# Changing an antibody Fv against an acyl carrier protein

The target is an acyl carrier protein from Streptomycetaceae, a small helical protein of the kind that carries growing acyl chains between enzymes.

Target sequence: MTEQQLTAYLVEFIADILDLPPGEVGTDVPLEYLGVDSATALVLVTCLSEYLRREVRPVEVFDHPSVQELAEHLAGPVSEGAGAA

Starting antibody Fv: VH: QVQLVQSGAEVKKPGSSVKVSCKTSGGTSISSPINWVRQAPGQGPEWMGRVLPIIGKTNYAQKFQGRITITADKSTSTAYMELSSLTSEDTAIYYCARESYEYDGRGLDYWGQGTLVTVSS VL: QSVLTQPPSASGTPGQRVTISCSGSSSKVGDLGINWYQHLPGTAPKLLMSSDDERASGVPARFSGSKSGTSASLAISGLRSEDEADYYCASFDDGSRSFVFGGGTKLTVL

Structure prediction before any mutation:
């Protein structure tokens, strides 16, 4: 996925989980300020792991604590998933 | 690839309930909302509601409030839609569909094959 | 509240270009992304376009979408008999987290 696709995914997912308008999910705002607590972060990494078909750990969210930083991190070098149909 | 497989057709009496299942395979069973849409003969599609499986959060169309229950079982990758107090006006094909978060406009990008529910007196 | 209006029918001959309109009864249609679905009888609906003009995977380039003001359009160029289907526009309302569908357009290929 591109950084842009991951940014959109994170904005819309966080908005849905927290009952926020997507426009209130600032991409440069600390996730904690948006209301993402440790329980929400666990939900987020669980869903990201399924969606990206790779393990995403809570420490990756703590080390990249905004939508922008997390999307940039997750769009970094990626081993392709299985790929076979 | 992502597939949604629904339970088979049902014939119901007025006043009863129906529960339709939707099993997701090929990934994204918990990370994407599952929506329910029905289409009655001669009518356009009608959105009924959705569930976000990871937390069980639902949103229902106002028309169905009080009659609809949508749930998800994460362990079996299966969503369910139950509609109660059926009338002949509920005769329709019922679809489940996956919602994409990737764009502002969101789309229902994968659909089940549909489940015909016939309500006859 | 919001209603998406489509013409009930459209027609064309093979090779022609046909457009199908979708307009809203509220200003929110102009602010929301419009999706398009193709529904062939006896099959599940298929996503054709997302976010007004982005073609879904596997959809031929002869399908295109656009939006102007509170009206969106689906265009089918090089019309083929296999394009005979029902076509629906839809949008997602972020406030109510609900989808709204148009009434549909039955496309006949003559």
């Amino acid at each position: 996925m591109t950084e842009q696709q991951l940014t959109a995914y994170l904005v819309e997912f966080i908005a849905d989980i927290l009952d926020l308008p997507p426009g209130e999910v600032g991409t440069d705002v600390p996730l904690e300020y948006l209301g993402v607590d440790s329980a929400t972060a666990l939900v987020l990494v669980t869903c990201l792991s399924e969606y990206l078909r790779r393990e995403v750990r809570p420490v990756e969210v703590f080390d990249h604590p905004s939508v922008q930083e997390l999307a940039e991190h997750l769009a970094g070098p990626v081993s392709e998933g299985a790929g076979a149909a | 690839q992502v597939q949604l497989v629904q339970s088979g057709a049902e014939v119901k009496k007025p006043g009863s309930s129906v529960k339709v299942s939707c099993k997701t395979s090929g990934g994204t069973s918990i990370s994407s909302p599952i929506n329910w849409v029905r289409q009655a003969p001669g009518q356009g599609p009608e959105w009924m509601g959705r569930v976000l499986p990871i937390i069980g959060k639902t949103n229902y169309a106002q028309k169905f409030q009080g009659r609809i229950t949508i749930t998800a079982d994460k362990s079996t990758s299966t969503a369910y839609m139950e509609l109660s107090s059926l009338t002949s006006e509920d005769t329709a094909i019922y679809y489940c569909a996956r919602e994409s978060y990737e764009y502002d406009g969101r789309g229902l990008d994968y659909w089940g094959q549909g489940t015909l529910v016939t309500v006859s007196s | 509240q919001s209603v998406l209006t489509q013409p009930p029918s459209a027609s064309g001959t093979p090779g022609q270009r046909v457009t199908i309109s979708c307009s809203g009864s509220s200003s929110k249609v102009g602010d929301l992304g419009i999706n398009w679905y193709q529904h062939l009888p006896g099959t599940a609906p298929k996503l054709l376009m997302s976010s007004d003009d982005e073609r879904a995977s596997g959809v031929p380039a002869r399908f295109s979408g656009s939006k102007s003001g509170t009206s969106a359009s689906l265009a089918i160029s090089g019309l083929r008999s296999e394009d005979e289907a029902d076509y629906y526009c839809a949008s997602f309302d972020d406030g109510s987290r609900s989808f709204v569908f148009g009434g549909g357009t039955k496309l006949t290929v003559l």

The site spans two helical stretches and their adjoining loops. Tyr9, Phe13, Ile17, Val43 and Cys47 offer a hydrophobic surface. Acidic Glu12, Asp16 and Asp19 lie along one stretch, while Glu50, Tyr51 and Arg53 close the other.

Binder residues are labelled VH or VL, and all others belong to the target. Numbering is sequential along each chain. All structures and binding outcomes here are computed predictions, not measurements. Each design is built on and compared with the best so far, called the reference, which is initially the starting Fv.

## VH serine 29 to isoleucine, tyrosine 101 to asparagine and tyrosine 103 to arginine

In CDR-H1, VH Ser29 hydrogen-bonds to Glu50. In CDR-H3, VH Tyr101 lies against Tyr9, Glu12, Phe13 and Asp16 and hydrogen-bonds to Asp16, while VH Tyr103 has no steady contact.

With these changes, binding would probably be severely compromised. No reliable complex emerges. Losing the serine hydroxyl or the Tyr101 ring could matter, but the effects cannot be separated.

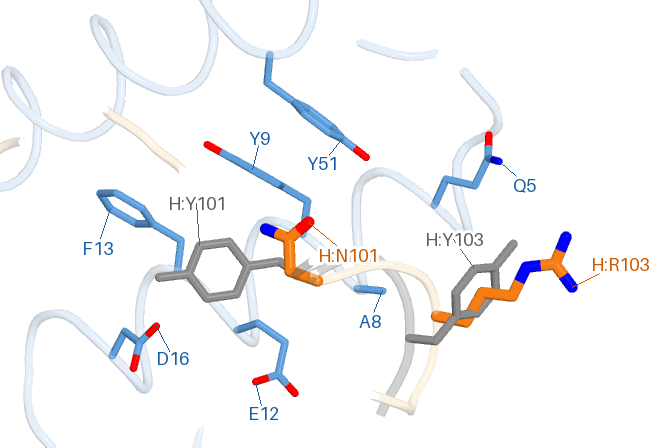
VH Tyr101 to asparagine and Tyr103 to arginine near Tyr9, Glu12, Phe13 and Asp16, with old side chains gray, new ones orange and target residues blue. In every panel, a dashed line is a polar contact in that particular model; the discussion ignores those that don't recur across predictions.

## VH tyrosine 103 to glutamate

This change puts a negative charge where VH Tyr103 has no lasting contact with the target.

In this variant, predicted recognition is far poorer. Its placement is uncertain, and no lost contact explains the result.

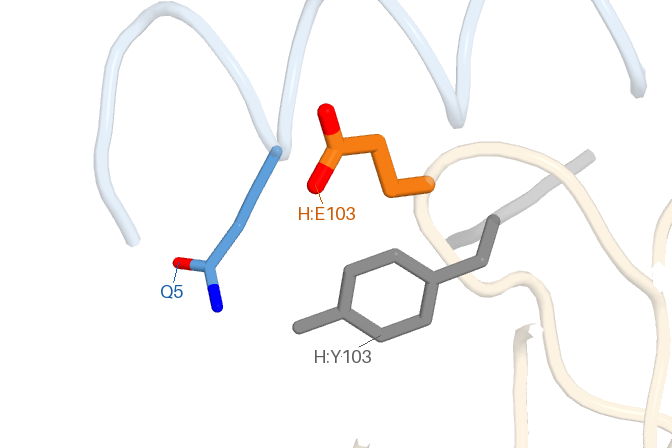
VH Tyr103 to glutamate near Gln5, overlaid on the reference pose.

## VH threonine 28 to serine, VH serine 29 to arginine and VL arginine 97 to aspartate

VH Thr28 rests on Tyr51, and VH Ser29 bonds to Glu50. In CDR-L3, VL Arg97 forms a salt bridge with Asp16 and hydrogen-bonds to the backbone of Ala15 and Leu20.

Versus the reference, this design is predicted to bind much worse. It finds no dependable pose. Reversing the charge beside Asp16 is a plausible cause, though the VH changes may contribute.

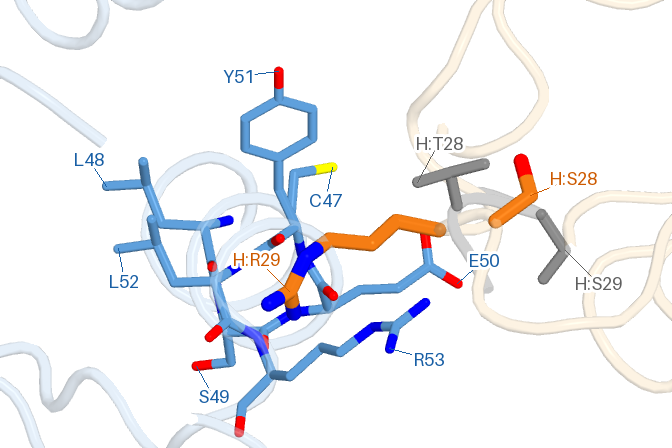
VH Thr28 to serine and Ser29 to arginine near Glu50, Tyr51 and Arg53, overlaid on the reference pose.

## VH threonine 28 to aspartate, serine 29 to tyrosine and lysine 57 to tyrosine

VH Thr28 and Ser29 meet Tyr51 and Glu50, respectively. In CDR-H2, VH Lys57 pairs with Asp19 and hydrogen-bonds to the Asp16 backbone.

The model gives greatly impaired binding, with no trustworthy arrangement of the chains. Tyrosine cannot form lysine's salt bridge, and the new aspartate may repel Glu50, but neither idea is tested alone.

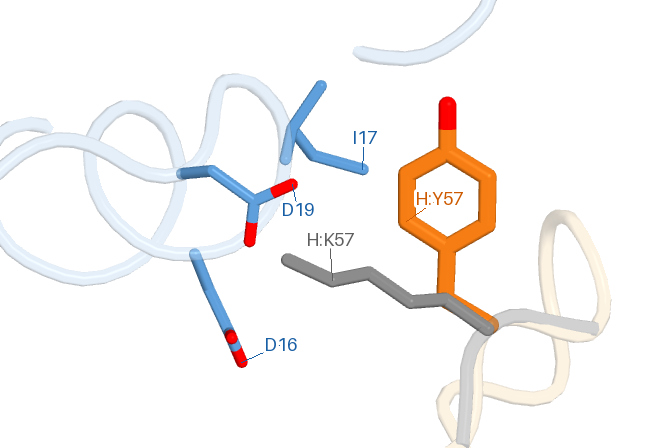
VH Lys57 to tyrosine near Asp16, Ile17 and Asp19, overlaid on the reference pose.

## VH serine 31 to phenylalanine

VH Ser31 sits against Cys47. Its backbone hydrogen-bonds to Tyr9 and Glu50, and its side chain also bonds to Glu50.

Relative to the reference, predicted binding deteriorates sharply. The complex is left unresolved. A bulky ring probably crowds this snug position, and it has no hydroxyl to offer Glu50.

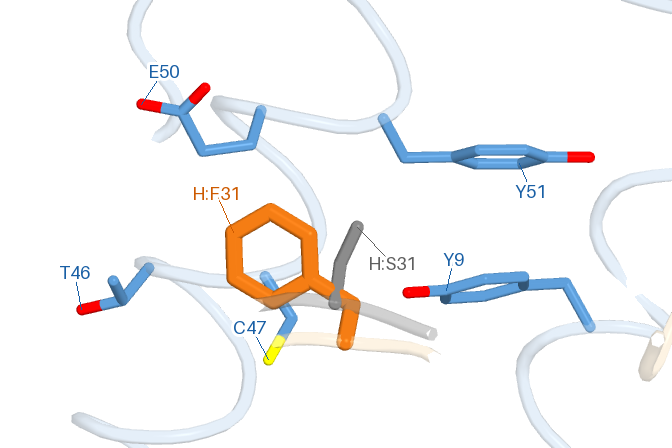
VH Ser31 to phenylalanine among Tyr9, Cys47, Glu50 and Tyr51.

## VH serine 100 to glutamate

VH Ser100, in CDR-H3, makes no consistent contact with the target.

With glutamate here, binding would probably be badly weakened. No convincing pose results, and the contacts do not reveal why.

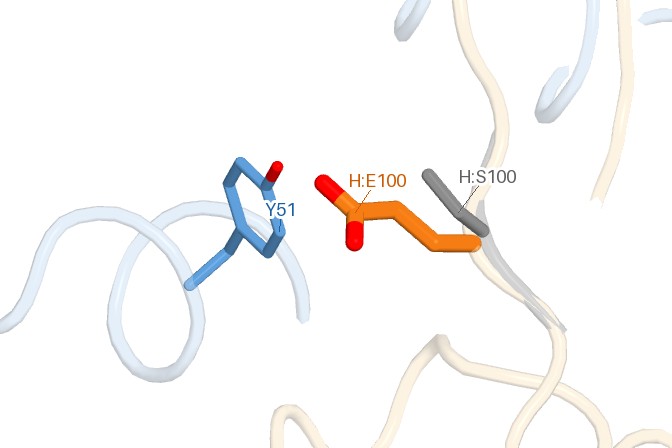
VH Ser100 to glutamate near Tyr51, overlaid on the reference pose.

## VH tyrosine 101 to phenylalanine

This change removes only the hydroxyl through which VH Tyr101 bonds to Asp16.

In the phenylalanine variant, predicted recognition is poorer. The ring keeps its neighbors, but the Asp16 hydrogen bond disappears. Elsewhere, VH Thr28 gains contact with Glu50, while VH Gly26 and Ser31 lose backbone bonds to Arg53 and Tyr9, and VH Glu102 leaves Met1. The hydroxyl probably helps position the wider interface.

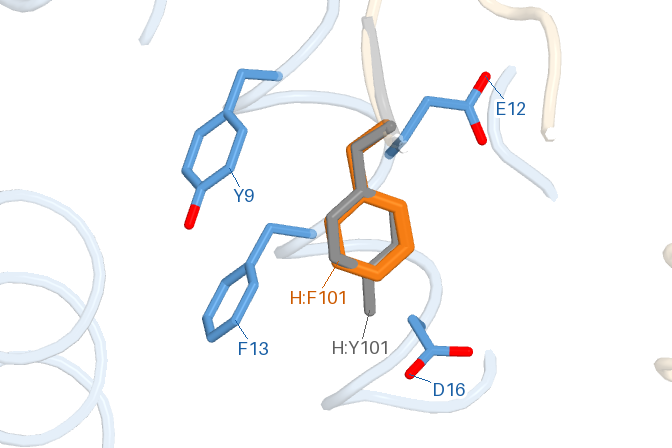
VH Tyr101 to phenylalanine beside Tyr9, Glu12, Phe13 and Asp16.

## VH serine 29 to arginine, serine 31 to isoleucine and tyrosine 101 to lysine

Both VH serines hydrogen-bond to Glu50, and VH Tyr101 covers the helix from Tyr9 to Asp16.

Against the reference, this design is expected to bind far worse. It has no reliable pose. Added positive charge might seem suited to an acidic target, but it apparently cannot make up for these closely fitted side chains.

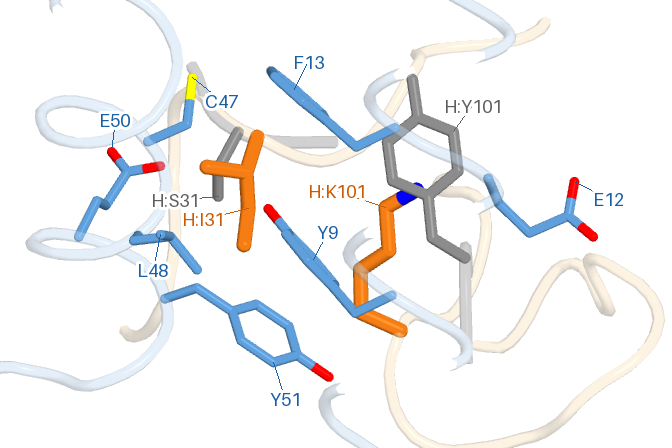
VH Ser31 to isoleucine and Tyr101 to lysine near Tyr9, Phe13, Cys47 and Glu50, overlaid on the reference pose.

## VH serine 32 to leucine, VH isoleucine 54 to valine and VL glycine 33 to tyrosine

VH Ile54, in CDR-H2, touches Val43 and Cys47. Neither VH Ser32 in CDR-H1 nor VL Gly33 in CDR-L1 has a steady contact.

The model predicts improved binding, and this design becomes the reference. VH Leu32 now packs against Tyr9, VH Val54 keeps isoleucine's partners, and VL Tyr33 still lacks a stable contact. Extra hydrophobic packing is a reasonable explanation, although no change is tested alone.

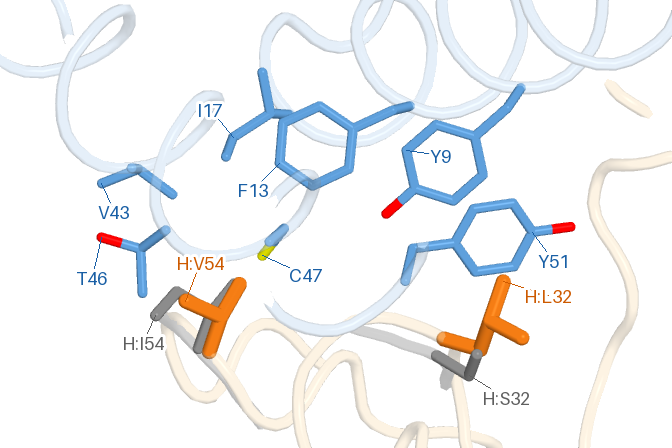
VH Ser32 to leucine and Ile54 to valine near Tyr9, Phe13, Val43 and Cys47.

## VH serine 100 to glutamate on the new reference

VH Ser100 still has no steady partner, but the Fv now carries VH Leu32, VH Val54 and VL Tyr33.

Relative to this reference, predicted binding improves, and the change is kept. VH Glu100 hydrogen-bonds to Tyr51, VH Tyr103 gains contact with Ala8, and VH Asp104 no longer sits close to the like-charged Glu12. The same change fared badly in the starting Fv, so the intervening changes may position CDR-H3 to use the longer side chain.

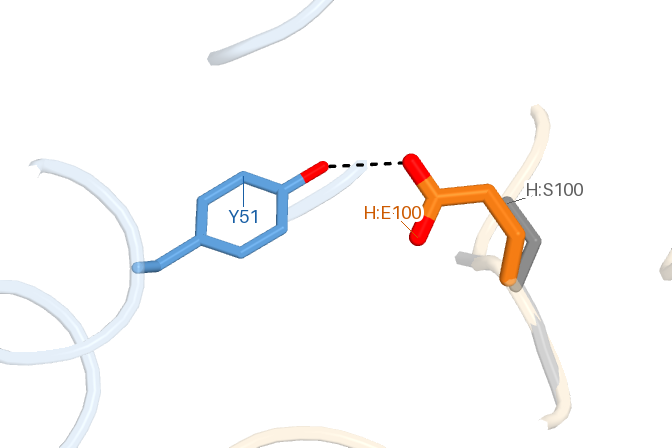
VH Ser100 to glutamate beside Tyr51.

## VH isoleucine 30 to tyrosine, VL aspartate 94 to asparagine and VL arginine 97 to lysine

VH Ile30 meets Glu50 through packing and a backbone hydrogen bond. VL Asp94 touches Pro22, and VL Arg97 engages Asp16 and the Ala15 and Leu20 backbone.

With these changes, binding would probably suffer greatly. VH Tyr30 keeps the Glu50 contacts and adds Thr46, and VL Asn94 stays on Pro22. VL Lys97 retains the salt bridge but loses the backbone bonds. VH Glu100 and Tyr103 lose their new contacts, and VH Asp104 returns near Glu12. Arginine's branched hydrogen-bonding group may matter beyond its charge, though the other changes could also be responsible.

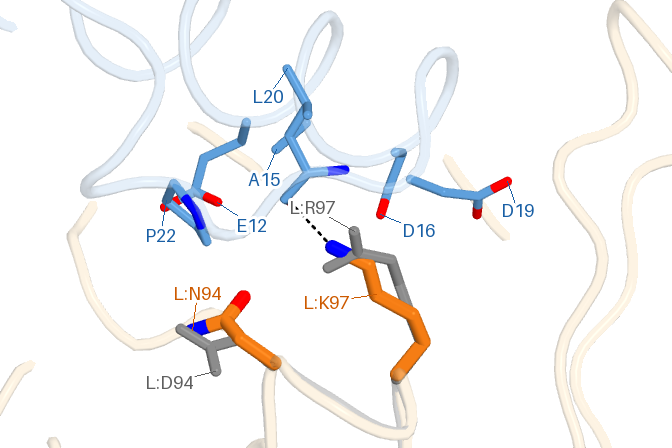
VL Asp94 to asparagine and Arg97 to lysine near Ala15, Asp16, Leu20 and Pro22.

## VH serine 29 to tyrosine, isoleucine 30 to lysine and tyrosine 101 to aspartate

VH Ser29 and Ile30 both hold Glu50, while VH Tyr101 packs along the helix and bonds to Asp16.

In this variant, computed recognition is much poorer, and no credible pose emerges. Aspartate between Glu12 and Asp16 would plausibly be repelled, on top of any disruption in CDR-H1.

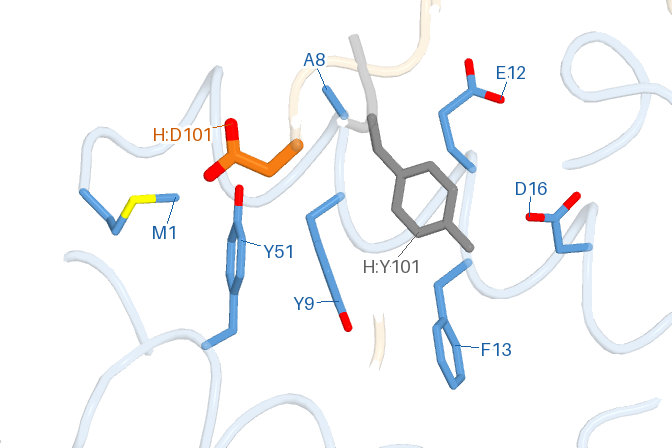
VH Tyr101 to aspartate near Tyr9, Glu12, Phe13 and Asp16, overlaid on the reference pose.

## VH proline 33 to arginine

VH Pro33, by the end of CDR-H1, only grazes Asp16.

Versus the reference, the variant is predicted to bind far worse. Arginine likewise only brushes Asp16. VH Ile30 reaches Thr46 and VH Asn59 bonds to Asp19, but VL Asp94 approaches the like-charged Glu12, and VH Gly26, Ser29 and Ser31 each lose a backbone bond to the target. Proline may be holding CDR-H1 in shape.

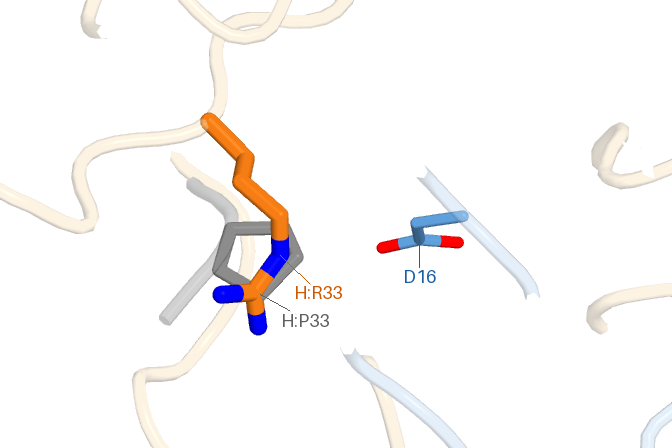
VH Pro33 to arginine near Asp16.

## VH isoleucine 30 to alanine, VH serine 31 to threonine and VL arginine 97 to tyrosine

VH Ile30 and Ser31 grip Glu50, with the serine also touching Tyr9 and Cys47. VL Arg97 holds Asp16 and the neighboring backbone.

The model gives severely impaired binding and no settled complex. Reduced packing at VH 30, crowding at VH 31 and the loss of positive charge at VL 97 could all contribute.

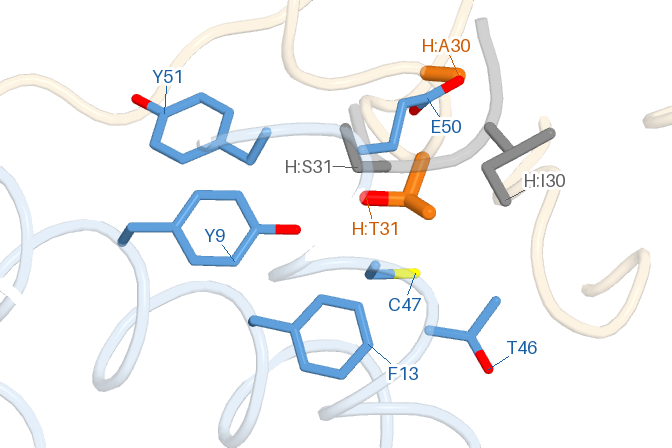
VH Ile30 to alanine and Ser31 to threonine near Tyr9, Cys47 and Glu50, overlaid on the reference pose.

## VH threonine 28 to proline, glutamate 102 to leucine and tyrosine 103 to glutamate

VH Thr28 rests on Tyr51, VH Glu102 only skims Ala8 and Glu12, and VH Tyr103 touches Ala8.

Relative to the reference, predicted binding improves, so all three changes are carried forward. VH Pro28 contacts both Glu50 and Tyr51, VH Leu102 remains marginal, VH Glu103 meets Gln4, and VH Leu52 gains contact with Phe13. Proline may stiffen CDR-H1. Glutamate at VH 103 fared badly alone in the starting Fv, and removing the adjacent negative charge may help accommodate it here. No single change can take the credit.

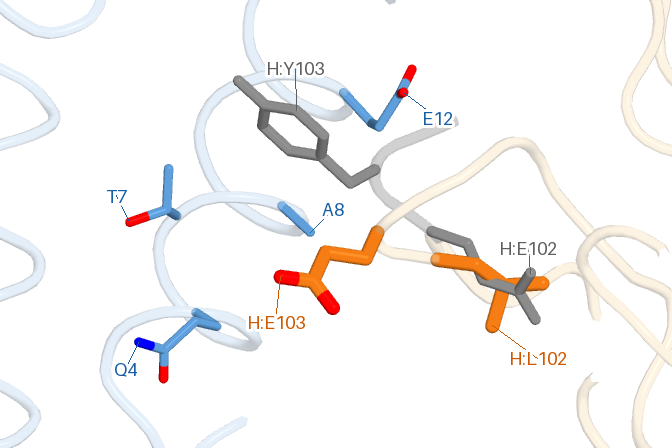
VH Glu102 to leucine and Tyr103 to glutamate near Gln4, Ala8 and Glu12.

## VH tyrosine 101 to methionine

VH Tyr101 still spans Tyr9, Glu12, Phe13 and Asp16, hydrogen-bonding to the last.

With methionine here, binding would probably be greatly compromised. It reaches only Tyr9 and Glu12, and VH Glu100 stops packing against Tyr51. Together with the phenylalanine result, this suggests that both the ring and the hydroxyl matter.

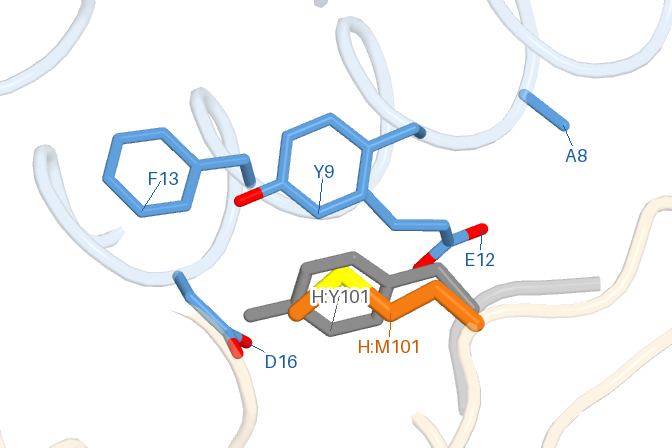
VH Tyr101 to methionine near Tyr9, Glu12, Phe13 and Asp16.

## The best design

The best design carries VH Pro28, Leu32, Val54, Glu100, Leu102 and Glu103, plus VL Tyr33. It is predicted to bind far better than the starting Fv, with a confidently modelled interface.

Final sequence: VH: QVQLVQSGAEVKKPGSSVKVSCKTSGGPSISLPINWVRQAPGQGPEWMGRVLPVIGKTNYAQKFQGRITITADKSTSTAYMELSSLTSEDTAIYYCAREEYLEDGRGLDYWGQGTLVTVSS VL: QSVLTQPPSASGTPGQRVTISCSGSSSKVGDLYINWYQHLPGTAPKLLMSSDDERASGVPARFSGSKSGTSASLAISGLRSEDEADYYCASFDDGSRSFVFGGGTKLTVL

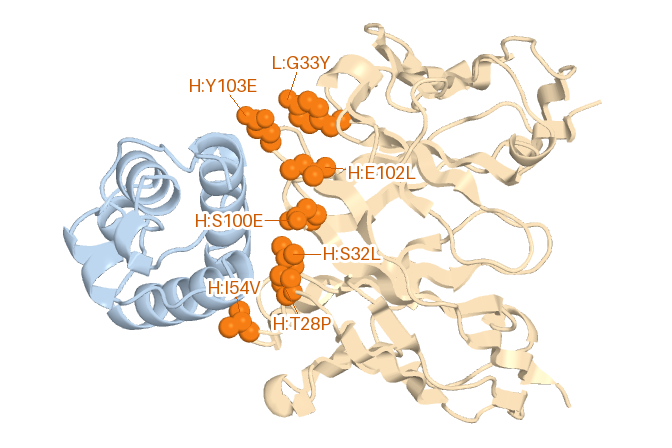
The final complex, with the target pale blue, the binder pale orange and side chains that differ from the start as orange spheres.

## What this target wants from a binder

The predictions favor tyrosine at VH 101, with its ring against Tyr9 and Phe13 and its hydroxyl bonded to Asp16. Around Glu50 they favor a small hydroxyl-bearing residue at VH 31 and, less directly, serine at VH 29 and isoleucine at VH 30, supported by proline at VH 33.

Aliphatic side chains at VH 32, 52, 54 and 55 suit the hydrophobic surface. Tyr51 takes packing from VH Pro28 and Leu32 and a hydrogen bond from VH Glu100. The acidic stretch of Glu12, Asp16 and Asp19 is met by VH Arg50, Lys57 and Arg106 and by VL Arg97, which also bonds to the target backbone.

The predictions argue against bulk at VH 31, replacing VH Tyr101 or Pro33, and adding positive charge simply because the target is acidic. Glutamate at VH 100 or 103 is favored only alongside other changes, so a change that fares poorly in one background can be worth revisiting in another.